Client: The target is Mth938 domain-containing protein: MASPTIASLSWGQMKVQGSTLTYKDCKVWPGGSRAWDWRETGTEHSPGVQPADVKEVAEKGVQTLVIGRGMSEALKVPPSTVEYLQKQGINVRVLQTEQAVKEYNALVAQGVRVGGVFHSTC

The starting nanobody, numbered sequentially along its chain, is: QVQLVESGGGLVQAGGSLRLSCAASGSINIRGDTGWYRQAPGKQRELVAAIDDGDFTYYADSVKGRFTISRDNAKNTVYLQMNSLKPGDTAVYYCNLNEYSPSGSDDYWGQGTQVTVSS

Backbone model:
């Protein structure tokens, strides 16, 4: 299954190829996407993204996982989450969300099995 | 059903100040990202300032240092303090709430309040 392209990003709004939904925050993986709802895991800006937030995407067999840490880079990504992914052989990219979407889409265009979690506000 | 009601707009001379308020009604737990957008005639609506549920803020470059967004959770109200107003700030100002939903996100808009800055 190919990774879907992120079709648009603006403050608090993301659209993903193959989805009719407009997401605030989203998870994407080869063949799918869904809302990234922080209430499911109890995530907050600090201490930030937890392994539980990325587990679903990691389990889709991605080579690279891109984390968009917010338009103002307010979302922390603790080393424990990066290490969790790296132990599974996953290349991790942590970026400001506009840059993260650009890099994610470039990897899609290269045919990389890329996944991501993206925070579209602060 | 959530309704967002803006107030505090009006006519002001350049260099003046206004404070906009956005009150949420309907007793819904509003802990989403709240923002102020503006739309001048013939232009697209643009984000001016935002505050998220963790109180982190964002400002458009055109208003940094002049506008301040704040929130009073007890009153379910978000404010935009607008100082050093310029004629280019003339627009209808809209309050927006963006929240998670089963369909991805819920997007709520107020009806708008007019701000007119005379030279």
């Amino acid at each position: 299954m190919a990774s879907p392209t992120i079709a648009s990003l603006s403050w608090g709004q993301m659209k993903v190829q193959g989805s009719t939904l407009t997401y605030k925050d989203c998870k994407v993986w080869p063949g799918g996407s869904r809302a990234w709802d922080w209430r499911e895991t109890g995530t907050e800006h600090s201490p930030g993204v937890q392994p539980a937030d990325v587990k679903e995407v990691a389990e889709k067999g991605v080579q690279t996982l891109v984390i968009g840490r917010g338009m103002s880079e307010a979302l922390k990504v603790p080393p424990s989450t990066v290490e969790y992914l790296q132990k599974q052989g996953i290349n991790v990219r942590v970026l400001q969300t506009e840059q993260a979407v650009k890099e994610y889409n470039a990897l899609v265009a290269q045919g990389v099995r890329v996944g991501g979690v993206f925070h579209s506000t602060c | 059903q959530v309704q967002l009601v803006e107030s505090g707009g009006g006519l002001v001379q350049a260099g003046g100040s206004l404070r906009l308020s956005c009150a949420a009604s309907g007793s819904i737990n509003i802990r989403g990202d709240t923002g102020w957008y503006r739309q001048a005639p013939g232009k697209q609506r643009e984000l001016v300032a935002a505050i998220d549920d963790g109180d982190f803020t964002y400002y458009a470059d055109s208003v940094k240092g002049r506008f301040t967004i704040s929130r009073d959770n007890a009153k379910n109200t978000v404010y935009l303090q607008m100082n050093s107003l310029k004629p280019g700030d003339t627009a209808v100002y809209y309050c927006n709430l963006n929240e998670y939903s089963p369909s991805g996100s819920d997007d709520y808009w107020g009806q708008g309040t007019q701000v007119t800055v005379s030279s």

Consultant: All structures and binding effects here are computed by a model, not measured.

Client: The first variant combines D52Q and D107N. What do those binder residues touch, and what happens?

Consultant: Asp52 in CDR2 hydrogen-bonds to target His45 and rests against Cys122, while Asp107 in CDR3 hydrogen-bonds to target Gln13. Predicted binding is reduced, so the starting design remains the reference. The variant has no reliable pose. Each replacement trades a carboxylate for a neutral amide, which may weaken those hydrogen bonds, but their effects cannot be separated.

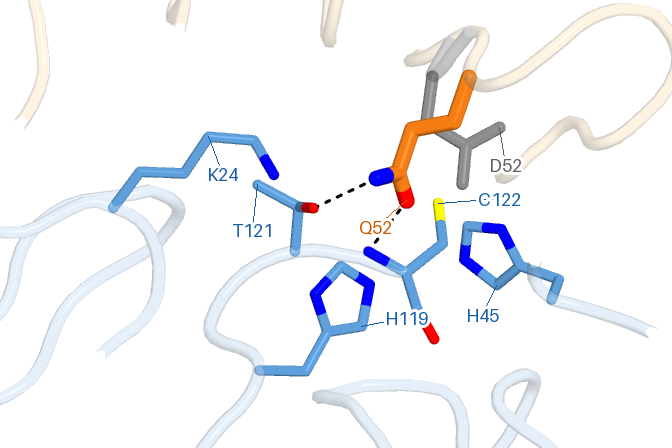
D52Q is shown with the old side chain gray, the new one orange, and target Lys24, His45, His119, Thr121 and Cys122 blue. Only one of the repeated predictions is pictured each time, with dashes for its possible hydrogen bonds; the discussion ignores those that don't recur across predictions.

Client: What about D52K with Y100R?

Consultant: This changes the partner of target His45 again, along with CDR3's Tyr100, which lies against target Lys24, Asp25 and Asp37 and hydrogen-bonds to Asp25. The pair is predicted to destabilize the complex, and its contacts are uncertain. Added positive charge near target Lys24 could be unfavorable.

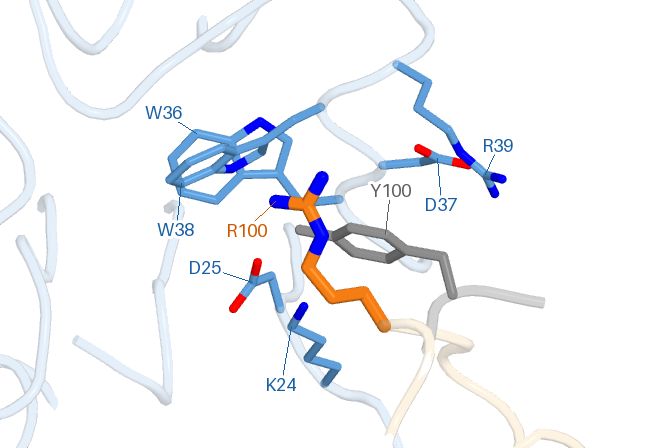
Y100R is laid onto the earlier pose, near target Lys24, Asp25, Asp37 and Arg39.

Client: Ser103 in CDR3 only grazes target Leu21 and Thr22. What does S103N do?

Consultant: Predicted binding is essentially unchanged, and the reference stays. Asparagine brushes the same residues just as lightly, so its larger polar group apparently finds no useful partner.

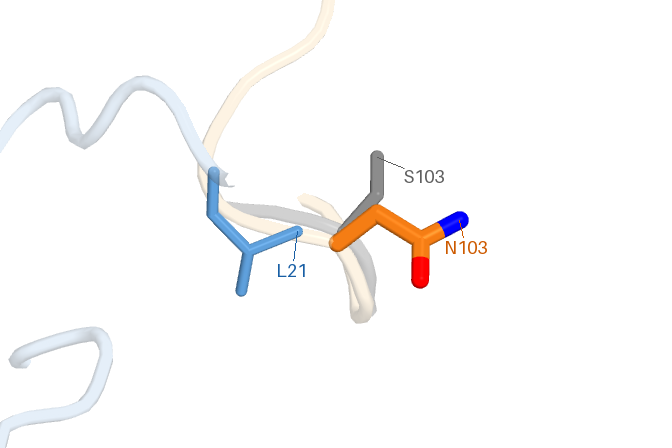
S103N is shown near target Leu21.

Client: And Y58R together with S103E?

Consultant: Unlike the peripheral Ser103, Tyr58 in CDR2 sits against target Trp11. Predicted binding is reduced, with no dependable placement of the binder. A flexible, charged arginine may cover the tryptophan less well than an aromatic ring does, though the glutamate could also contribute.

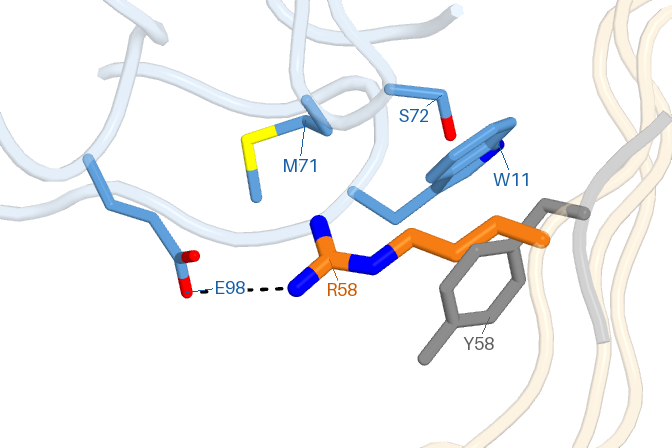
Y58R is shown with target Trp11, Met71, Ser72 and Glu98.

Client: How does F56Y with Y100L fare?

Consultant: Phe56 in CDR2 nestles against target His45, Ala74 and Cys122, and Tyr100 meets the target's charged patch around Asp25. Predicted binding is about unchanged, so neither replacement is kept. Tyr56 preserves the phenylalanine's contacts, plausibly because the ring survives. Leu100 makes no lasting contact. Binder Asp33 also loses its packing with target Lys24 and its hydrogen bond to Thr121, and binder Ser105 loses its backbone pairing with target Thr22. The contacts do not explain why these losses cost so little.

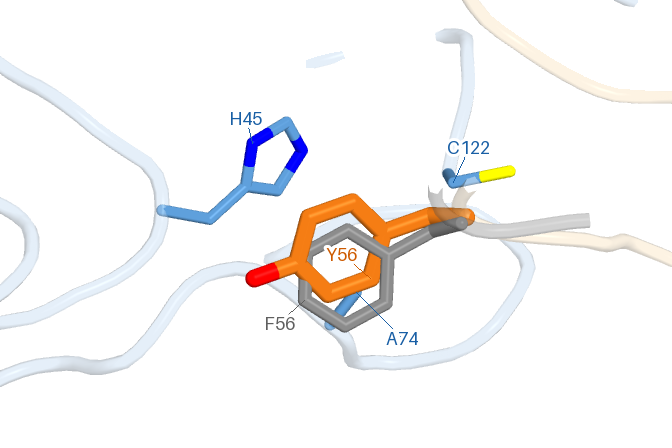
F56Y is shown beside target His45, Ala74 and Cys122.

Client: Suppose CDR3 takes both N98F and Y100F.

Consultant: Asn98 hydrogen-bonds to the backbone of target Gly12, and Tyr100 to target Asp25. This variant is predicted to destabilize the complex and yields no trustworthy pose. Phenylalanine side chains cannot make those bonds, and a rigid ring at 98 might crowd the target, but either replacement could be responsible.

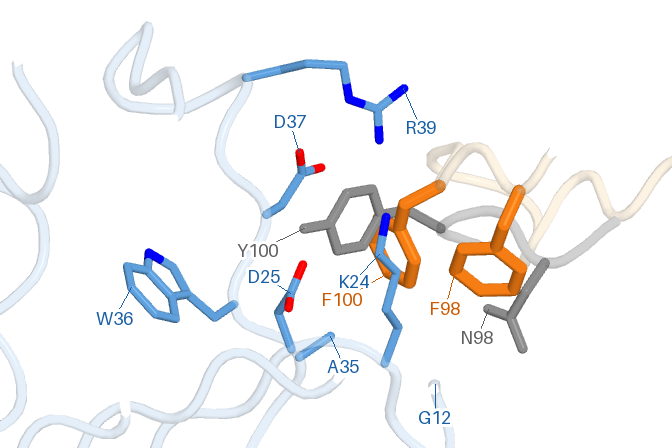
N98F and Y100F are shown with target Gly12, Lys24, Asp25 and Asp37.

Client: What happens with T57L and Y58V in CDR2?

Consultant: Thr57 only skims target Ser72 and Cys122, while Tyr58 leans on target Trp11. Predicted binding is reduced, and the new geometry is unresolved. Valine may be too short to reach the tryptophan. Both variants lacking Tyr58 suggest that its ring is useful, although each carries another replacement.

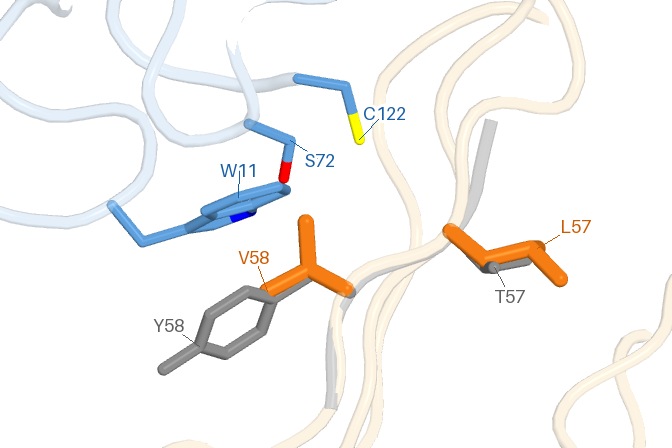
T57L and Y58V are laid onto the earlier pose, with target Trp11, Ser72 and Cys122.

Client: And a pair of isoleucines, F56I and Y100I?

Consultant: These remove the rings facing target His45 and Asp25, respectively. The result is reduced predicted binding, without a clear pose. Since Tyr56 with Leu100 is tolerated, losing the ring at 56 is a plausible cause, but isoleucine's branching near the backbone might also disturb CDR3.

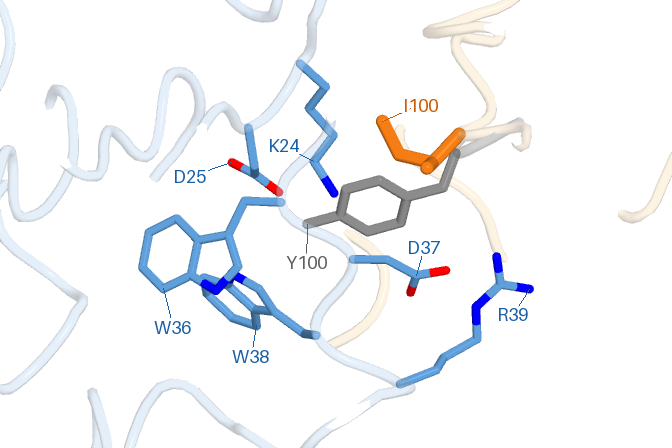
Y100I is shown with target Lys24, Asp25, Trp36 and Asp37.

Client: Gly104 in CDR3 lightly brushes target Thr22, Tyr23, Lys24 and Ala35. Does G104A matter?

Consultant: It leaves predicted binding roughly unchanged and is not carried forward. Ala104 has no consistent contact, and binder Ser105 stops resting against target Lys24. The loop seems to accept a methyl group without profiting from it.

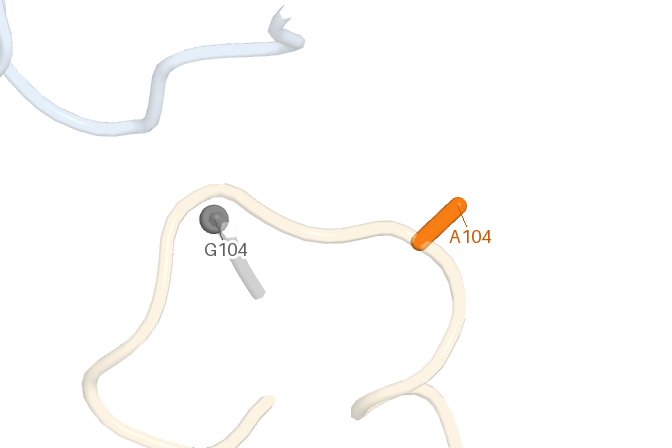
G104A is shown with the old binder laid onto the new pose and no target residue close enough to draw.

Client: What about A50K with D52E?

Consultant: Ala50 in CDR2 lies against target Trp11, and Asp52 meets target His45 and Cys122. Together the replacements are predicted to destabilize the complex, and no contacts can be assigned reliably. Both lengthen a side chain, so crowding is possible, as is a cost for burying lysine's charge beside the tryptophan.

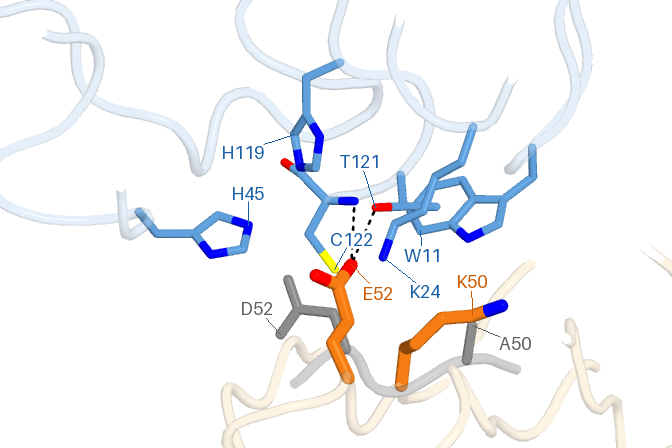
A50K and D52E are shown with target Trp11, Lys24, His45 and Cys122.

Client: Ser105 in CDR3 hydrogen-bonds to the backbone of target Thr22 through both its own backbone and its side chain, and touches Lys24. What does S105V do?

Consultant: Predicted binding is greatly improved, and this variant becomes the reference. Val105 gives up those bonds and fits against target Gln13 and Thr22. Elsewhere, binder Tyr58 reaches target Met71, and binder Asn98 gains hydrogen bonds to target Gln13 and the Trp11 backbone. Binder Asp33 loses its packing with target Lys24 and its bond to Thr121, and binder Asp52 its bond to target His45. Valine's methyl groups probably suit the nonpolar parts of glutamine and threonine, letting the interface settle differently.

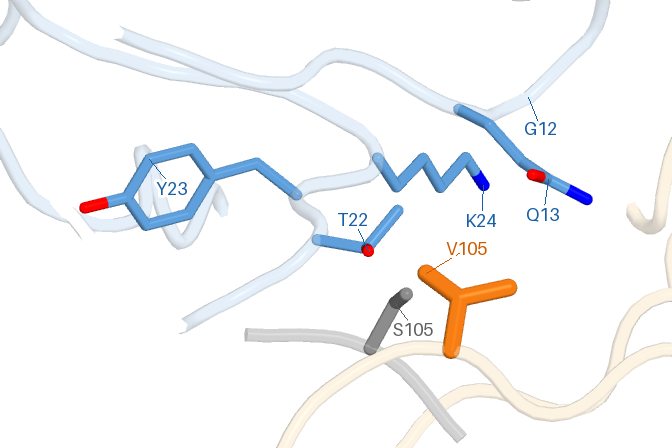
S105V is shown with target Gly12, Gln13, Thr22, Tyr23 and Lys24.

Client: On that reference, what does F56T do?

Consultant: Phe56 still covers target His45, Ala74 and Cys122. With threonine, predicted binding is sharply reduced and no convincing pose emerges. A small polar side chain probably cannot span the surface that the ring covers.

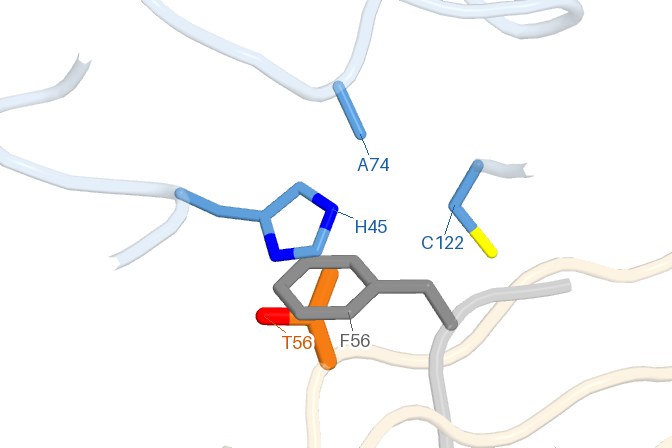
F56T is shown with target His45, Ala74 and Cys122.

Client: And D107E, at the aspartate that hydrogen-bonds to target Gln13?

Consultant: That is predicted to stabilize the complex, so Glu107 joins Val105 in the reference. It keeps the hydrogen bond and also lies against Gln13, which sits on a target strand. The extra methylene likely adds reach and contact surface while preserving the charge.

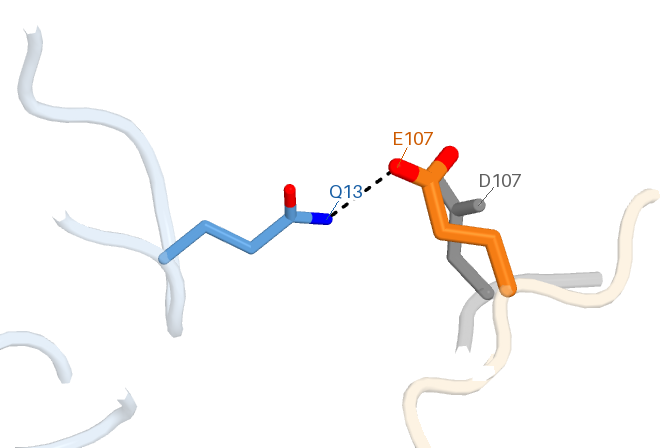
D107E is shown beside target Gln13.

Client: What if F56Y is paired with N98L?

Consultant: Phe56 has its usual neighbors, and Asn98 now hydrogen-bonds to target Gln13 and the Trp11 backbone. Predicted binding is improved, and both replacements enter the reference. Tyr56 keeps contact with target His45, Ala74 and Cys122, while Leu98 trades hydrogen bonds for packing along target Trp11, Gly12 and Gln13. Binder Asp52 gains contact with Trp11, though Glu107 loses its packing against Gln13. Leucine may extend the nonpolar cover around the tryptophan, but neither replacement can be credited alone.

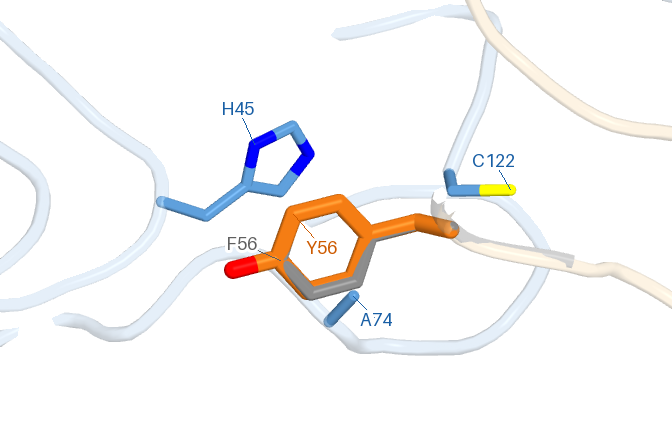
F56Y is shown among target His45, Ala74 and Cys122.

Client: How about Y100Q with S103A?

Consultant: In this reference, Tyr100 contacts target Gly12 and Lys24 and hydrogen-bonds to the Gly12 backbone, while Ser103 just grazes target Leu21. Predicted binding is reduced. Gln100 still touches Lys24 but bonds to the backbones of target Lys24 and Asp25, and Ala103 stays marginal. Binder Asp33 and Asp52 recover their starting hydrogen bonds, yet Asp52 leaves target Trp11 and binder Tyr58 leaves target Met71 and Ser72. The added polar contacts apparently do not repay the lost packing.

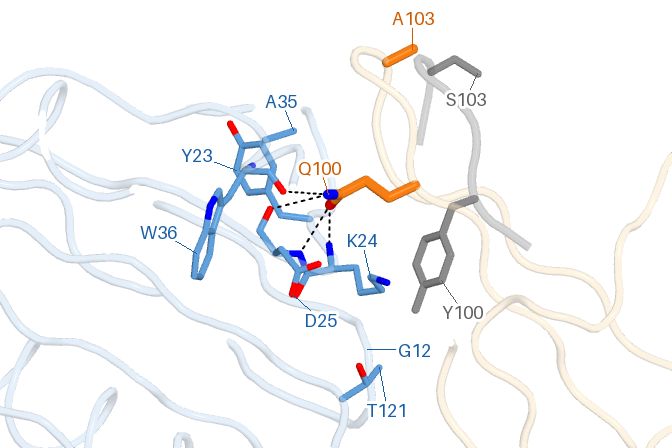
Y100Q and S103A are shown with target Gly12, Lys24, Asp25 and Thr121.

Client: And Y100P alone, replacing that same ring beside target Gly12 and Lys24?

Consultant: It is predicted to destabilize the complex, so Tyr100 stays. Pro100 has no persistent target contact. Binder Ser103 and Val105 gain backbone hydrogen bonds with target Thr22, and binder Asp33 regains packing with Lys24. Proline may reshape the loop as well as removing the tyrosine's contacts.

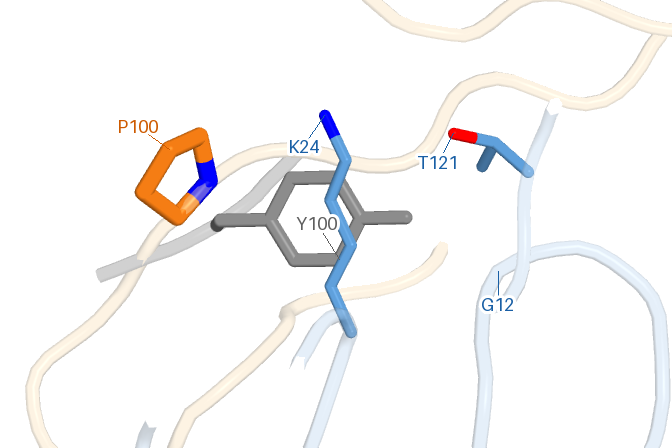
Y100P is shown with target Gly12, Lys24 and Thr121.

Client: Binder Tyr56 spans target His45, Ala74 and Cys122. What follows from Y56V?

Consultant: A large reduction in predicted binding. Val56 reaches only Cys122, and binder Asp52 loses contact with target Trp11 and Cys122. Hydrophobicity alone seems insufficient here: the threonine, isoleucine and valine variants are all consistent with a need for a broad, flat ring.

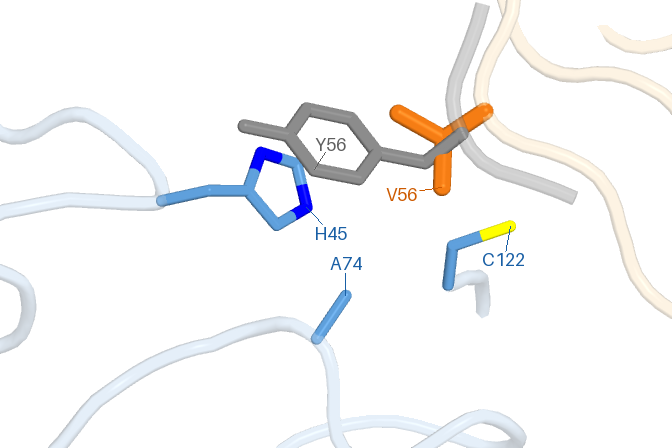
Y56V is shown with target His45, Ala74 and Cys122.

Client: Thr34 in CDR1 makes only glancing contact with target Trp11. What about T34V?

Consultant: Predicted binding is practically unchanged, and the reference stands. The similarly shaped valine hardly reaches Trp11 either, suggesting that the hydroxyl matters little to the interface.

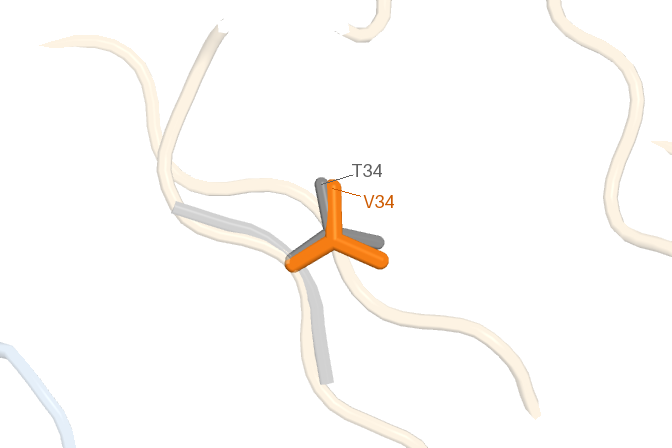
T34V is shown with no target residue near enough to draw.

Client: Which design comes out best overall?

Consultant: The one carrying F56Y, N98L, S105V and D107E, with a confidently modelled interface and predicted binding greatly improved over the start: QVQLVESGGGLVQAGGSLRLSCAASGSINIRGDTGWYRQAPGKQRELVAAIDDGDYTYYADSVKGRFTISRDNAKNTVYLQMNSLKPGDTAVYYCNLLEYSPSGVDEYWGQGTQVTVSS

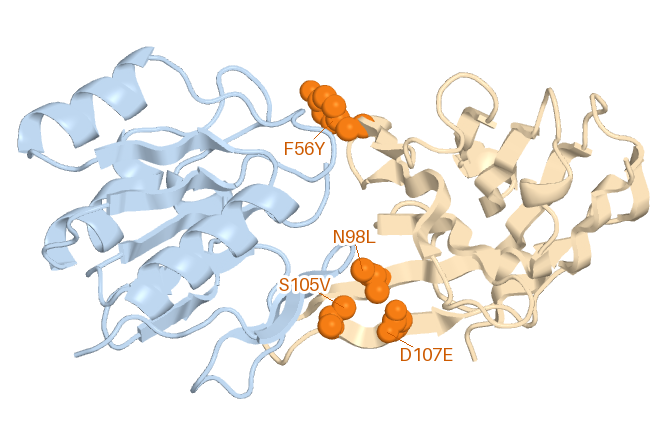
The final complex is shown with the target pale blue, the binder pale orange, and side chains that differ from the start as orange spheres.

Client: So what does this target want from a binder?

Consultant: The predictions favor close packing on a site made mostly of loops. Target Trp11 is surrounded by binder Leu47, Ala50, Asp52, Tyr58 and Leu98. On the polar side, binder Asp33 and Asp53 form salt bridges with target Lys24, and the backbone of binder Thr57 hydrogen-bonds to target Ser72.

The clearest preferences are an aromatic ring at binder position 56 against target His45, Ala74 and Cys122, valine at 105 against Gln13 and Thr22, and glutamate at 107 reaching Gln13. With those in place, tyrosine is favored at 100. Leucine at 98 is supported only together with Tyr56, and modest replacements at 34, 103 and 104 make little difference.

The predictions argue against small branched residues at 56 and proline at 100. Less firmly, because the evidence comes from paired replacements, they also discourage replacing Ala50, Asp52 or Tyr58, or adding positive charge to this face.